Side-chain swaps in a minibinder against a Kingella GIY-YIG nuclease family protein

The target is a GIY-YIG nuclease family protein from Kingella.

Target sequence: MSNPTDIKTVKLIYPQIYAYRLPEMPDKNGWIKIGYTERKNADERIKEQTHTAAVRLNYDKLWAEPAKFRDSDEWFKDKQLHAYLRKIKHIQQAEDKSEWFYYNGNPEHAQRHFQDFIQRDYSQ

Starting binder sequence: GRKMTIAELFVKYQDERDELFDDFLEEQGVEDLADLSEEEQEEIFEESDRDQSADFWERLYRLAEQ

Structure prediction before any mutation:
């Protein structure tokens, strides 16, 4: 019988926003994926997305940051961040709600946009 | 148009595969791949592809032949 006590039922999660690119994919030149994970290490999440038995893609992890607002101390997920990024002039999201955003080889701009986003809680 | 490679198709449908893979990890009781050895991780990838993601991969291979 499972133990109903809190420690066994409480799962530690590590909410993070991560960004990476796929240098081996010509059609992804200039694009970065901005995703969300609760894994302890973002590299393991990216490995899940880029490695299979049939396909293995080298990736460049660009950054990974806690998915937490600075002003409210609230955790968030990628949906709110993606909505914010779609509003930024000159930032292009891949079609159909994809997590891929075009930064034309300037990944530091995405990290800056992320920092701007977390300095203020964008609840709507 | 040029045919897409299996790798290009995999990236295009990555979100669908991620969901299937996450379900597989939960079924296997794996909380984090980093807790497994490299060999165990390769086994997880192979089992997922042959089991829970088999229809996904068959569709991709068919698309790559079109």
């Amino acid at each position: 019988m499972s133990n109903p006590t809190d420690i066994k039922t409480v799962k530690l999660i590590y909410p993070q926003i991560y960004a990476y690119r796929l240098p081996e994919m010509p059609d992804k030149n200039g694009w970065i994926k901005i995703g969300y994970t609760e894994r302890k290490n973002a590299d393991e999440r990216i490995k899940e997305q880029t490695h299979t038995a049939a396909v293995r893609l080298n990736y460049d992890k660009l950054w990974a940051e806690p998915a937490k607002f600075r002003d409210s101390d609230e955790w968030f997920k990628d949906k709110q961040l993606h909505a914010y990024l779609r509003k930024i002039k000159h930032i292009q999201q891949a079609e159909d709600k994809s997590e891929w955003f075009y930064y034309n080889g300037n990944p530091e701009h995405a990290q800056r946009h992320f920092q701007d986003f977390i300095q203020r809680d964008y609840s709507q | 148009g040029r045919k897409m490679t299996i790798a290009e198709l995999f990236v295009k449908y990555q979100d669908e595969r991620d969901e299937l893979f996450d379900d597989f990890l939960e079924e296997q009781g794996v909380e984090d791949l980093a807790d497994l050895s490299e060999e165990e991780q390769e086994e997880i990838f192979e089992e997922s592809d042959r089991d829970q993601s088999a229809d996904f991969w068959e569709r991709l291979y068919r698309l790559a032949e079109q």

Nothing here is measured in a lab: every structure is predicted, and every effect is judged by a computed interface score.

Design 1. Swapping the binder's glutamine 41 to aspartate lowers predicted affinity. Gln41, in the second helix, hydrogen bonds to the target's Lys47. Aspartate might seem a natural partner for lysine, but it is shorter and may not reach. The variant cannot be placed reliably, so this remains a guess. The starting binder stays as the parent sequence.

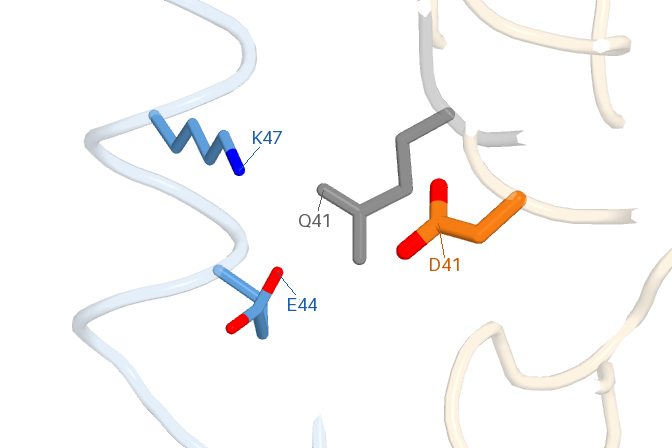
Glutamine 41 to aspartate, overlaid on the parent's pose, with the old side chain gray, the new one orange and the target's Glu44 and Lys47 blue. Only one of the repeated predictions is pictured each time, with dashes for its possible hydrogen bonds; the text goes by what most predictions agree on, which may be fewer bonds.

Design 2. Changing glutamate 8 to tyrosine, in the binder's first helix, leaves the ranking about level. Glu8 rests against the target's Met25, close to the like-charged Asp27. Tyrosine removes that repulsion and lies against Asp27, but the Met25 contact goes, as does that of binder Trp57 with target Ala54. Gains and losses may cancel, and the swap is not kept.

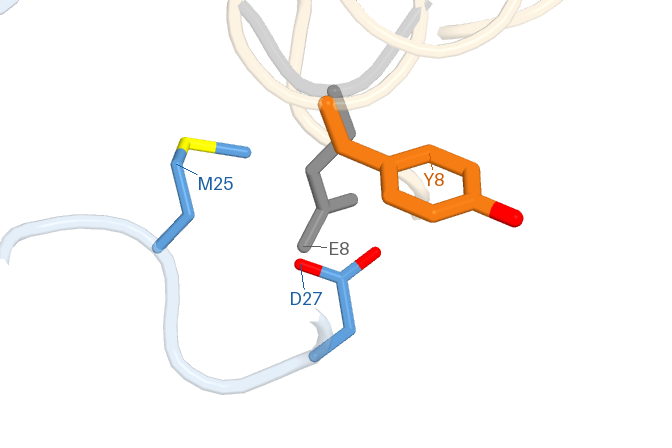
Glutamate 8 to tyrosine, with the target's Met25 and Asp27.

Design 3. With glutamate 31 changed to aspartate, the modelled interaction is essentially unchanged. This residue, in the loop between the binder's helices, goes from grazing the target's Arg39 to leaning on its Lys11. Either acid offers a negative charge to these basic neighbours, so length may matter little. Glu31 stays.

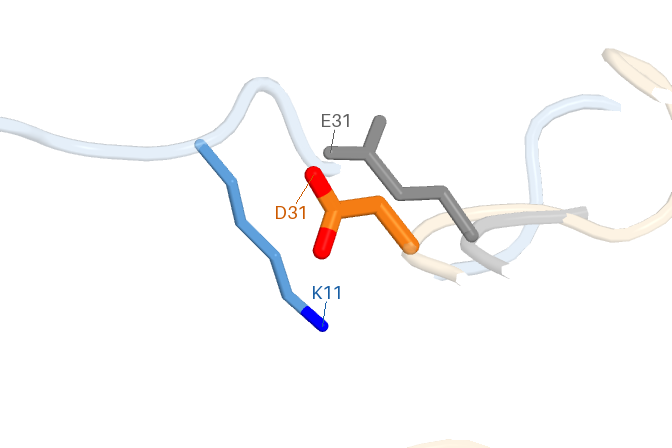
Glutamate 31 to aspartate, with the target's Lys11.

Design 4. The swap of alanine 34 to asparagine, in the same loop, scores on a par with the parent sequence. Ala34 sits against the target's Glu44, and asparagine forms a hydrogen bond there. An exposed bond must compete with water, which may be why it adds nothing evident. Alanine is retained.

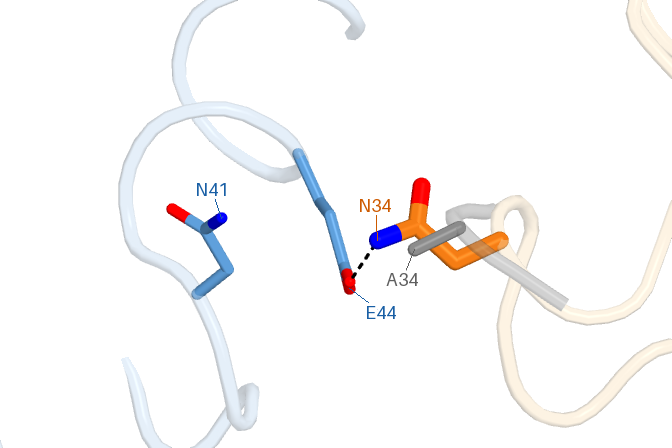
Alanine 34 to asparagine, with the target's Asn41 and Glu44.

Design 5. Replacing aspartate 32 with serine gives a design that outperforms the parent sequence in silico. In the binder's loop, Asp32 hydrogen bonds to the backbone of the target's Lys40, whereas serine bonds to Glu44. A small neutral hydroxyl can donate to a carboxylate, and probably suits this acidic neighbour better than another negative charge does. The Ser32 design becomes the parent sequence.

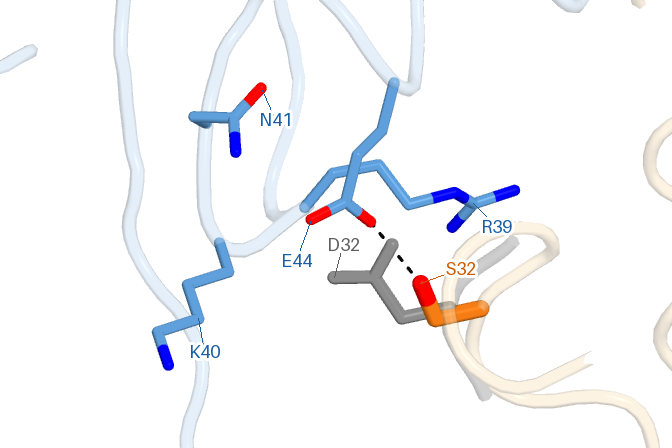
Aspartate 32 to serine, with the target's Arg39, Lys40, Asn41 and Glu44.

Design 6. Predicted affinity is higher when glutamine 14, in the first helix, is changed to phenylalanine. Gln14 hydrogen bonds to the target's Tyr20, Lys33 and Gln49 backbone. The ring gives up these bonds to nestle among Lys33, Gln49, Thr50, Leu57 and Trp100, suggesting a pocket that rewards nonpolar bulk.

Nearby, binder Phe10 trades target Gln49 for Leu57, Arg17 meets target Thr52, and Asp18 gains a salt bridge to target Arg45. Binder Ala7 loosens from target Met25, and Glu8 moves away from target Asp27. Phe14 joins Ser32 in the parent sequence.

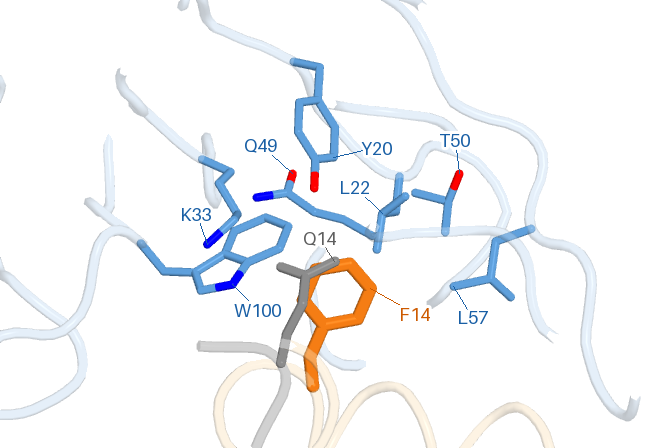
Glutamine 14 to phenylalanine, with the target's Tyr20, Leu22, Lys33, Gln49, Thr50, Leu57 and Trp100.

Design 7. Changing arginine 17 to tyrosine, also in the first helix, ranks far lower. Arg17 hydrogen bonds to the backbone of the target's Glu48 and His51 and lies along Thr52. Its flexible chain and guanidinium tip suit backbone carbonyls in a way tyrosine probably cannot copy, although the variant yields no dependable structure to check. Arg17 stays.

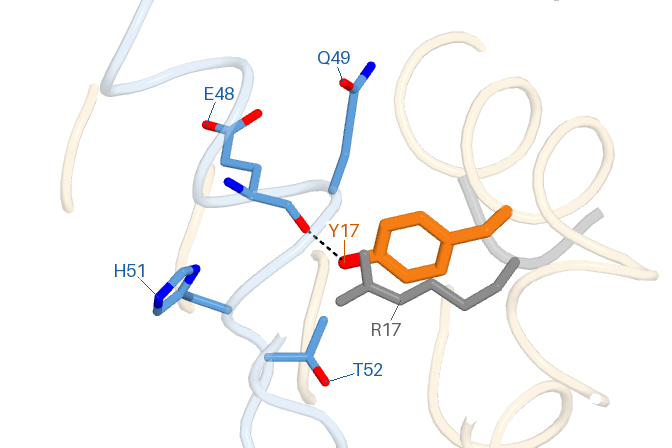
Arginine 17 to tyrosine, with the target's Glu48, Gln49, His51 and Thr52.

Design 8. The modelled interaction gets much weaker on swapping alanine 34 to leucine. Leucine still touches the target's Glu44, but other contacts vanish: binder Phe14 with target Leu57, Glu31 with target Lys11, and Ser32 with target Arg39. Since asparagine is tolerated here, size alone is an unlikely cause. A branched, greasy group may sit poorly on this polar surface and shift the binder. The swap is dropped.

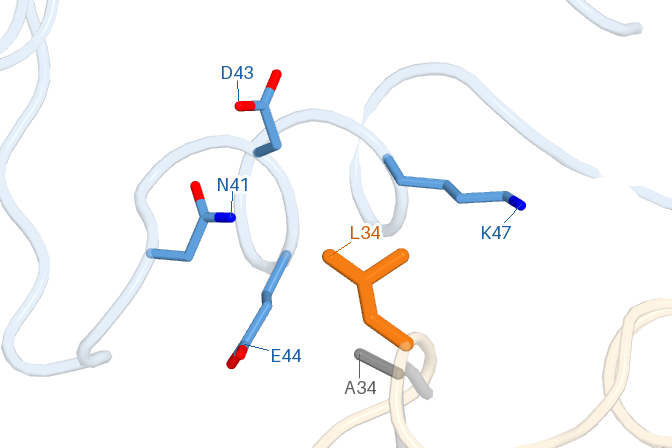
Alanine 34 to leucine, with the old binder overlaid on the new pose beside the target's Asn41, Asp43, Glu44 and Lys47.

Design 9. Glutamate 8 to leucine is far inferior by the score. Binder Glu8 lies against the target's Met25, seemingly a good partner for leucine, yet the variant's placement is too uncertain to interpret. Tyrosine is tolerated in an earlier parent sequence, so losing the charge is not an obvious cause, and the contacts leave the drop unexplained. Glu8 remains.

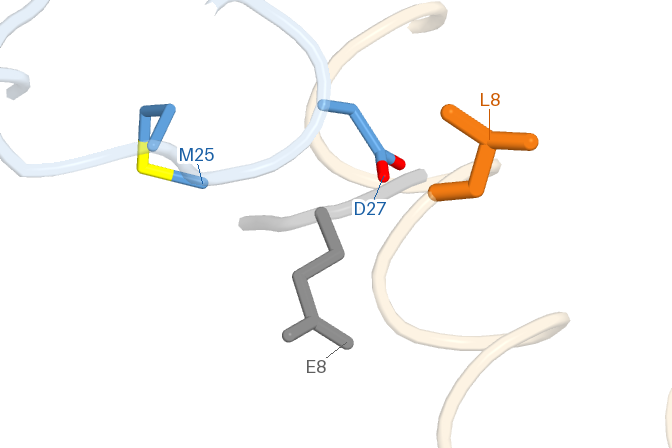
Glutamate 8 to leucine, overlaid on the parent's pose, with the target's Met25 and Asp27.

Design 10. Turning glutamate 46 to valine, in the second helix, makes no clear difference to predicted affinity. Both side chains only brush the target's Ala53, so the position probably lies too far out for its chemistry to count. The parent sequence is unchanged.

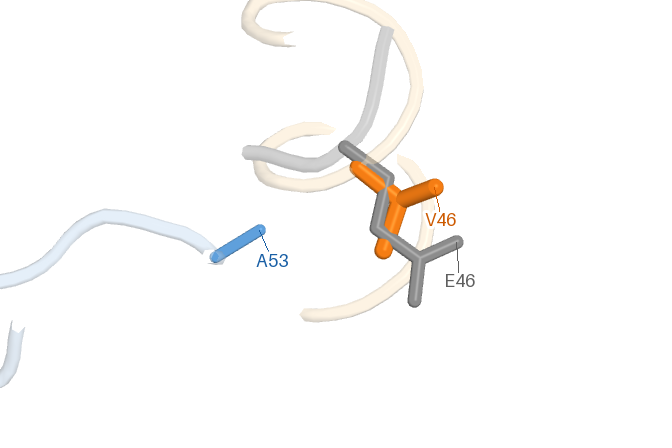
Glutamate 46 to valine, with the target's Ala53.

Design 11. The neighbouring swap, phenylalanine 45 to asparagine, underperforms badly in silico. The binder's ring covers the target's Lys47, His51, Thr52 and Ala53. A small polar amide would presumably leave much of that surface bare, though no trustworthy model of this complex emerges. Phe45 is kept.

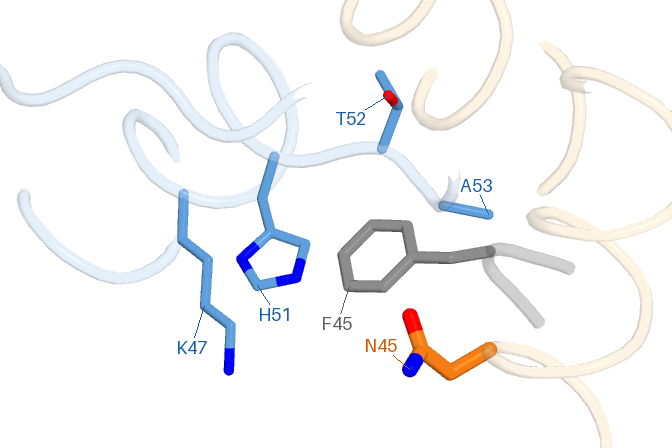
Phenylalanine 45 to asparagine, overlaid on the parent's pose, with the target's Lys47, His51, Thr52 and Ala53.

Design 12. With alanine 7 changed to isoleucine, the design ranks lower. Ala7, early in the first helix, makes only glancing contact with the target's Met25, Val55 and Leu57. Isoleucine settles against Met25, which looks helpful, so the contacts do not account for the decline. Its branched shape may be less comfortable in this helix. Ala7 stays.

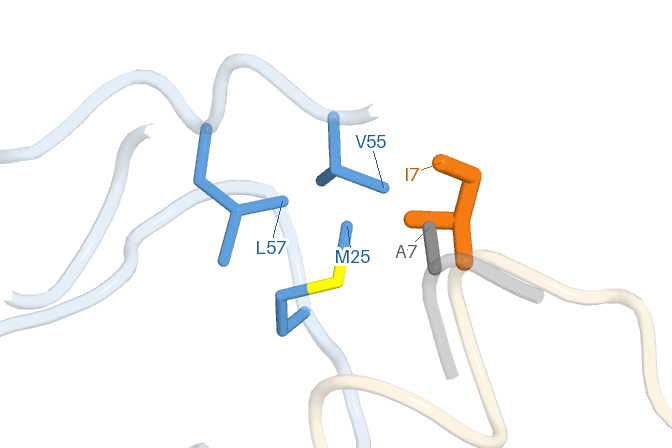
Alanine 7 to isoleucine, with the target's Met25, Val55 and Leu57.

Design 13. Swapping aspartate 18 to asparagine makes the modelled interaction much stronger. In the first helix, Asp18 forms a salt bridge with the target's Arg45 and both touches and hydrogen bonds to Gln49. Asparagine loses the salt bridge, stays against Gln49 and bonds to its backbone. An amide can donate to a carbonyl, and is easier to bury than a charge, which may explain the gain.

Binder Phe10 also picks up target Thr50. The design advances even though Phe21 leaves target Glu48, Glu31 stops leaning on target Lys11, and Gln41 loses its bond to target Lys47. The parent sequence now carries Phe14, Asn18 and Ser32.

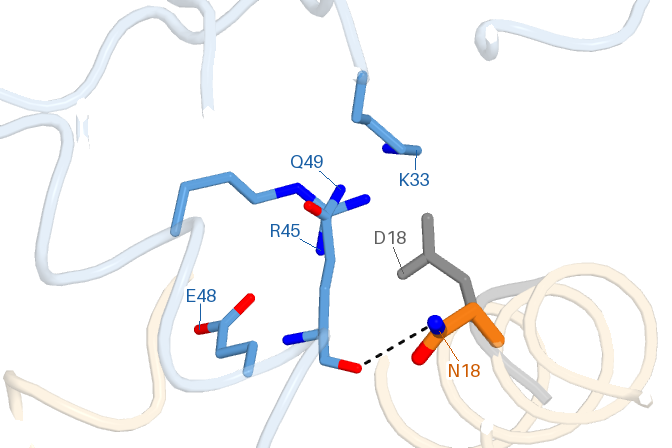
Aspartate 18 to asparagine, with the target's Lys33, Arg45, Glu48 and Gln49.

Design 14. Alanine 34 to leucine, made in this new parent sequence, gives far lower predicted affinity. Leucine reaches the target's Lys47 as well as Glu44, but binder Asp35 ends up near the like-charged Glu44, and binder Asp49 no longer rests on target Ala53. As before, leucine appears to disturb the fit beyond its own site. It is discarded.

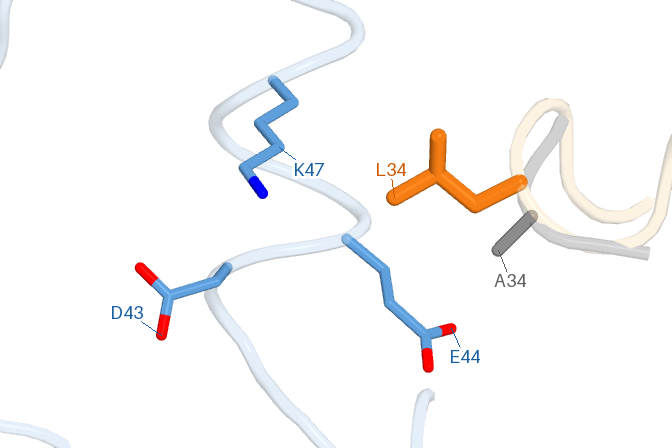
Alanine 34 to leucine, with the target's Asp43, Glu44 and Lys47.

Design 15. Glutamate 31 to glutamine ranks about the same as the parent sequence. Here the binder's Glu31 has a salt bridge to the target's Lys11 and a backbone hydrogen bond to Arg39. Glutamine keeps only the backbone bond. Taken with the aspartate result, this suggests that neither side-chain length nor charge is critical. The swap is not adopted.

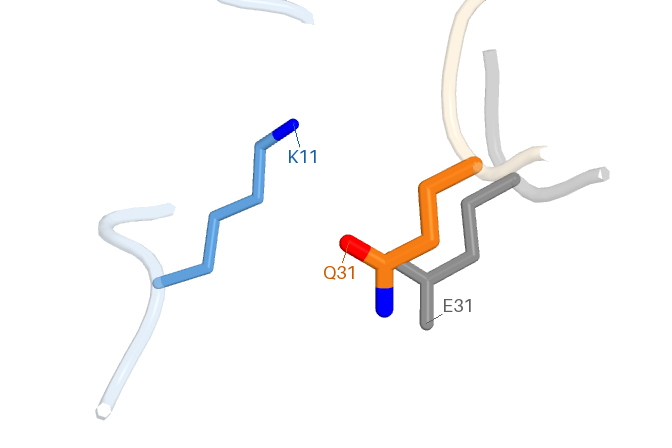
Glutamate 31 to glutamine, with the target's Lys11.

Design 16. When phenylalanine 45 is changed to serine, the design is far inferior by the score. Phe45 lies across the target's His51, Thr52 and Ala53, while serine makes no lasting contact. Binder Trp57 gains target Ala54 and Val55, but Phe10 leaves target Thr50, and Arg17 and Asp49 lose their bonds to the target backbone at His51 and Ala53, respectively. The ring seems to hold this whole patch in register, and it stays.

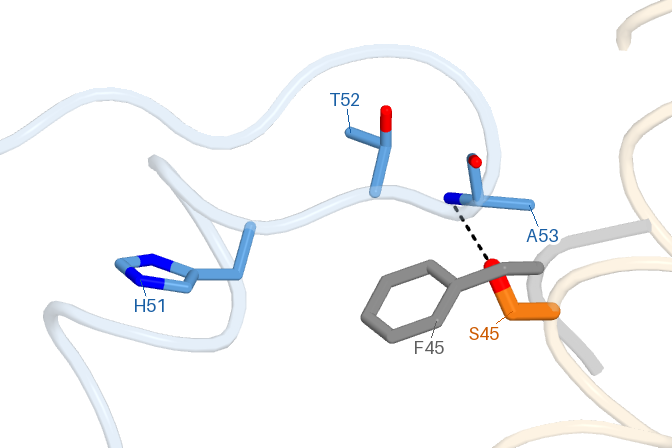
Phenylalanine 45 to serine, with the target's His51, Thr52 and Ala53.

Design 17. Predicted affinity holds steady after swapping aspartate 35 to serine. Neither version of this binder loop residue engages the target consistently, so there is probably little to gain or lose. Asp35 remains.

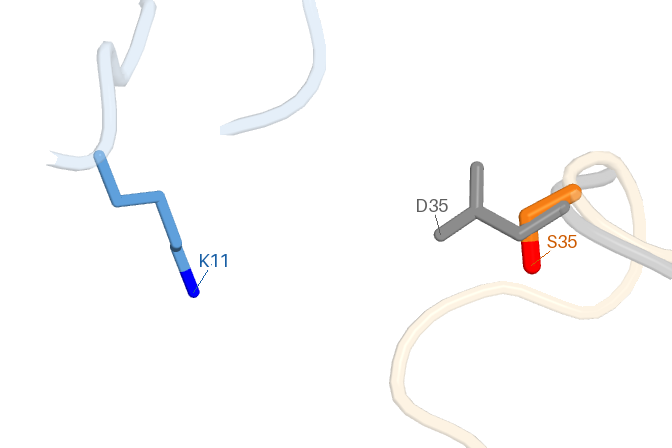
Aspartate 35 to serine, with the target's Lys11.

Design 18. Changing glutamate 46 to phenylalanine leaves the design level in silico. Like glutamate and valine, the ring merely skims the target's Ala53. Added bulk apparently finds nothing to fill, and the parent sequence keeps Glu46.

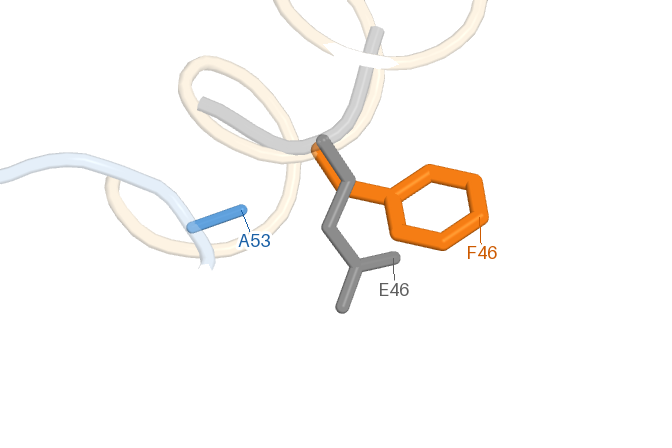
Glutamate 46 to phenylalanine, with the target's Ala53.

Design 19. The swap of phenylalanine 45 to methionine ranks far lower. Methionine keeps the target's Thr52 and Ala53 but misses His51. The wider changes match those with serine: binder Trp57 gains contacts while Phe10 loosens and Arg17 and Asp49 lose bonds to the target backbone. With asparagine and serine also costly, the site seems to need a broad, flat ring, beyond simple hydrophobicity. Phe45 is retained.

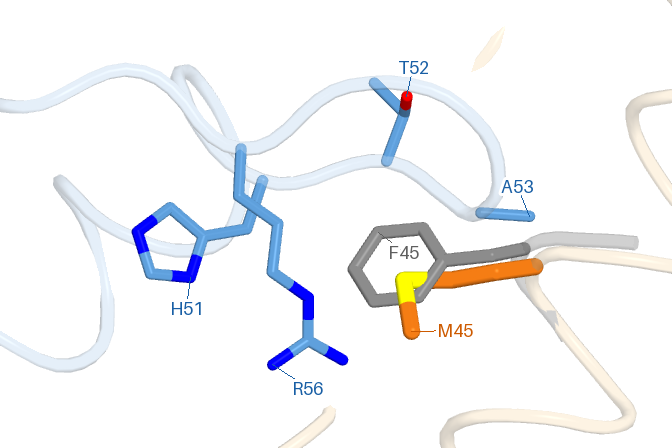
Phenylalanine 45 to methionine, with the target's His51, Thr52, Ala53 and Arg56.

The best design overall is design 13, which combines aspartate 32 to serine, glutamine 14 to phenylalanine and aspartate 18 to asparagine. It ranks far higher than the starting binder, and its interface is predicted with confidence.

Final binder sequence: GRKMTIAELFVKYFDERNELFDDFLEEQGVESLADLSEEEQEEIFEESDRDQSADFWERLYRLAEQ

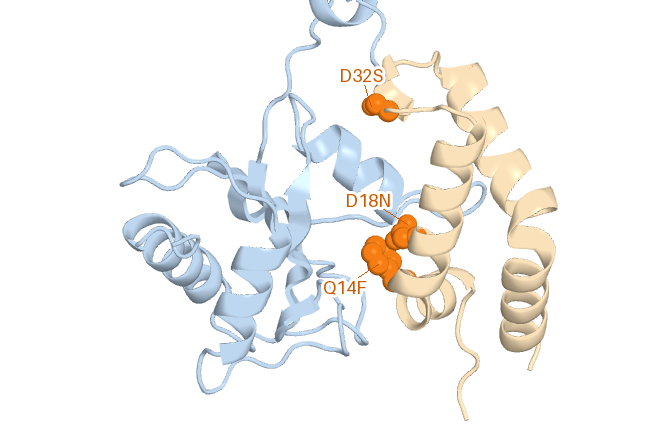
The whole final complex, with the target pale blue, the binder pale orange and the side chains that differ from the start as orange spheres.

The predictions favor a binder that grips the target's stretch from Glu48 to Ala53 with aromatic rings and hydrogen bonds to its backbone. On the binder, that means phenylalanine at 14, in the pocket bordered by target Leu57 and Trp100, and phenylalanine at 45, over target His51 to Ala53. Between them, arginine at 17 and a neutral amide at 18 bond to the target's main chain. Binder Phe10, Val11 and Trp57 add nonpolar contact, and Asp22 pairs with target Arg45, though these positions are untested.

In the binder's loop, the predictions favor neutral serine at 32, which ends up bonded to target Arg39, and alanine or asparagine at 34, beside target Glu44. Binder positions 31, 35 and 46 tolerate the swaps tried but gain nothing from them.

The models argue against giving up the ring at 45, or placing tyrosine at 17, leucine at 8 or 34, isoleucine at 7 or aspartate at 41. Overall, they favor nonpolar bulk where the target has a pocket or patch to receive it, and neutral hydrogen-bonding groups in place of the acids at 18 and 32.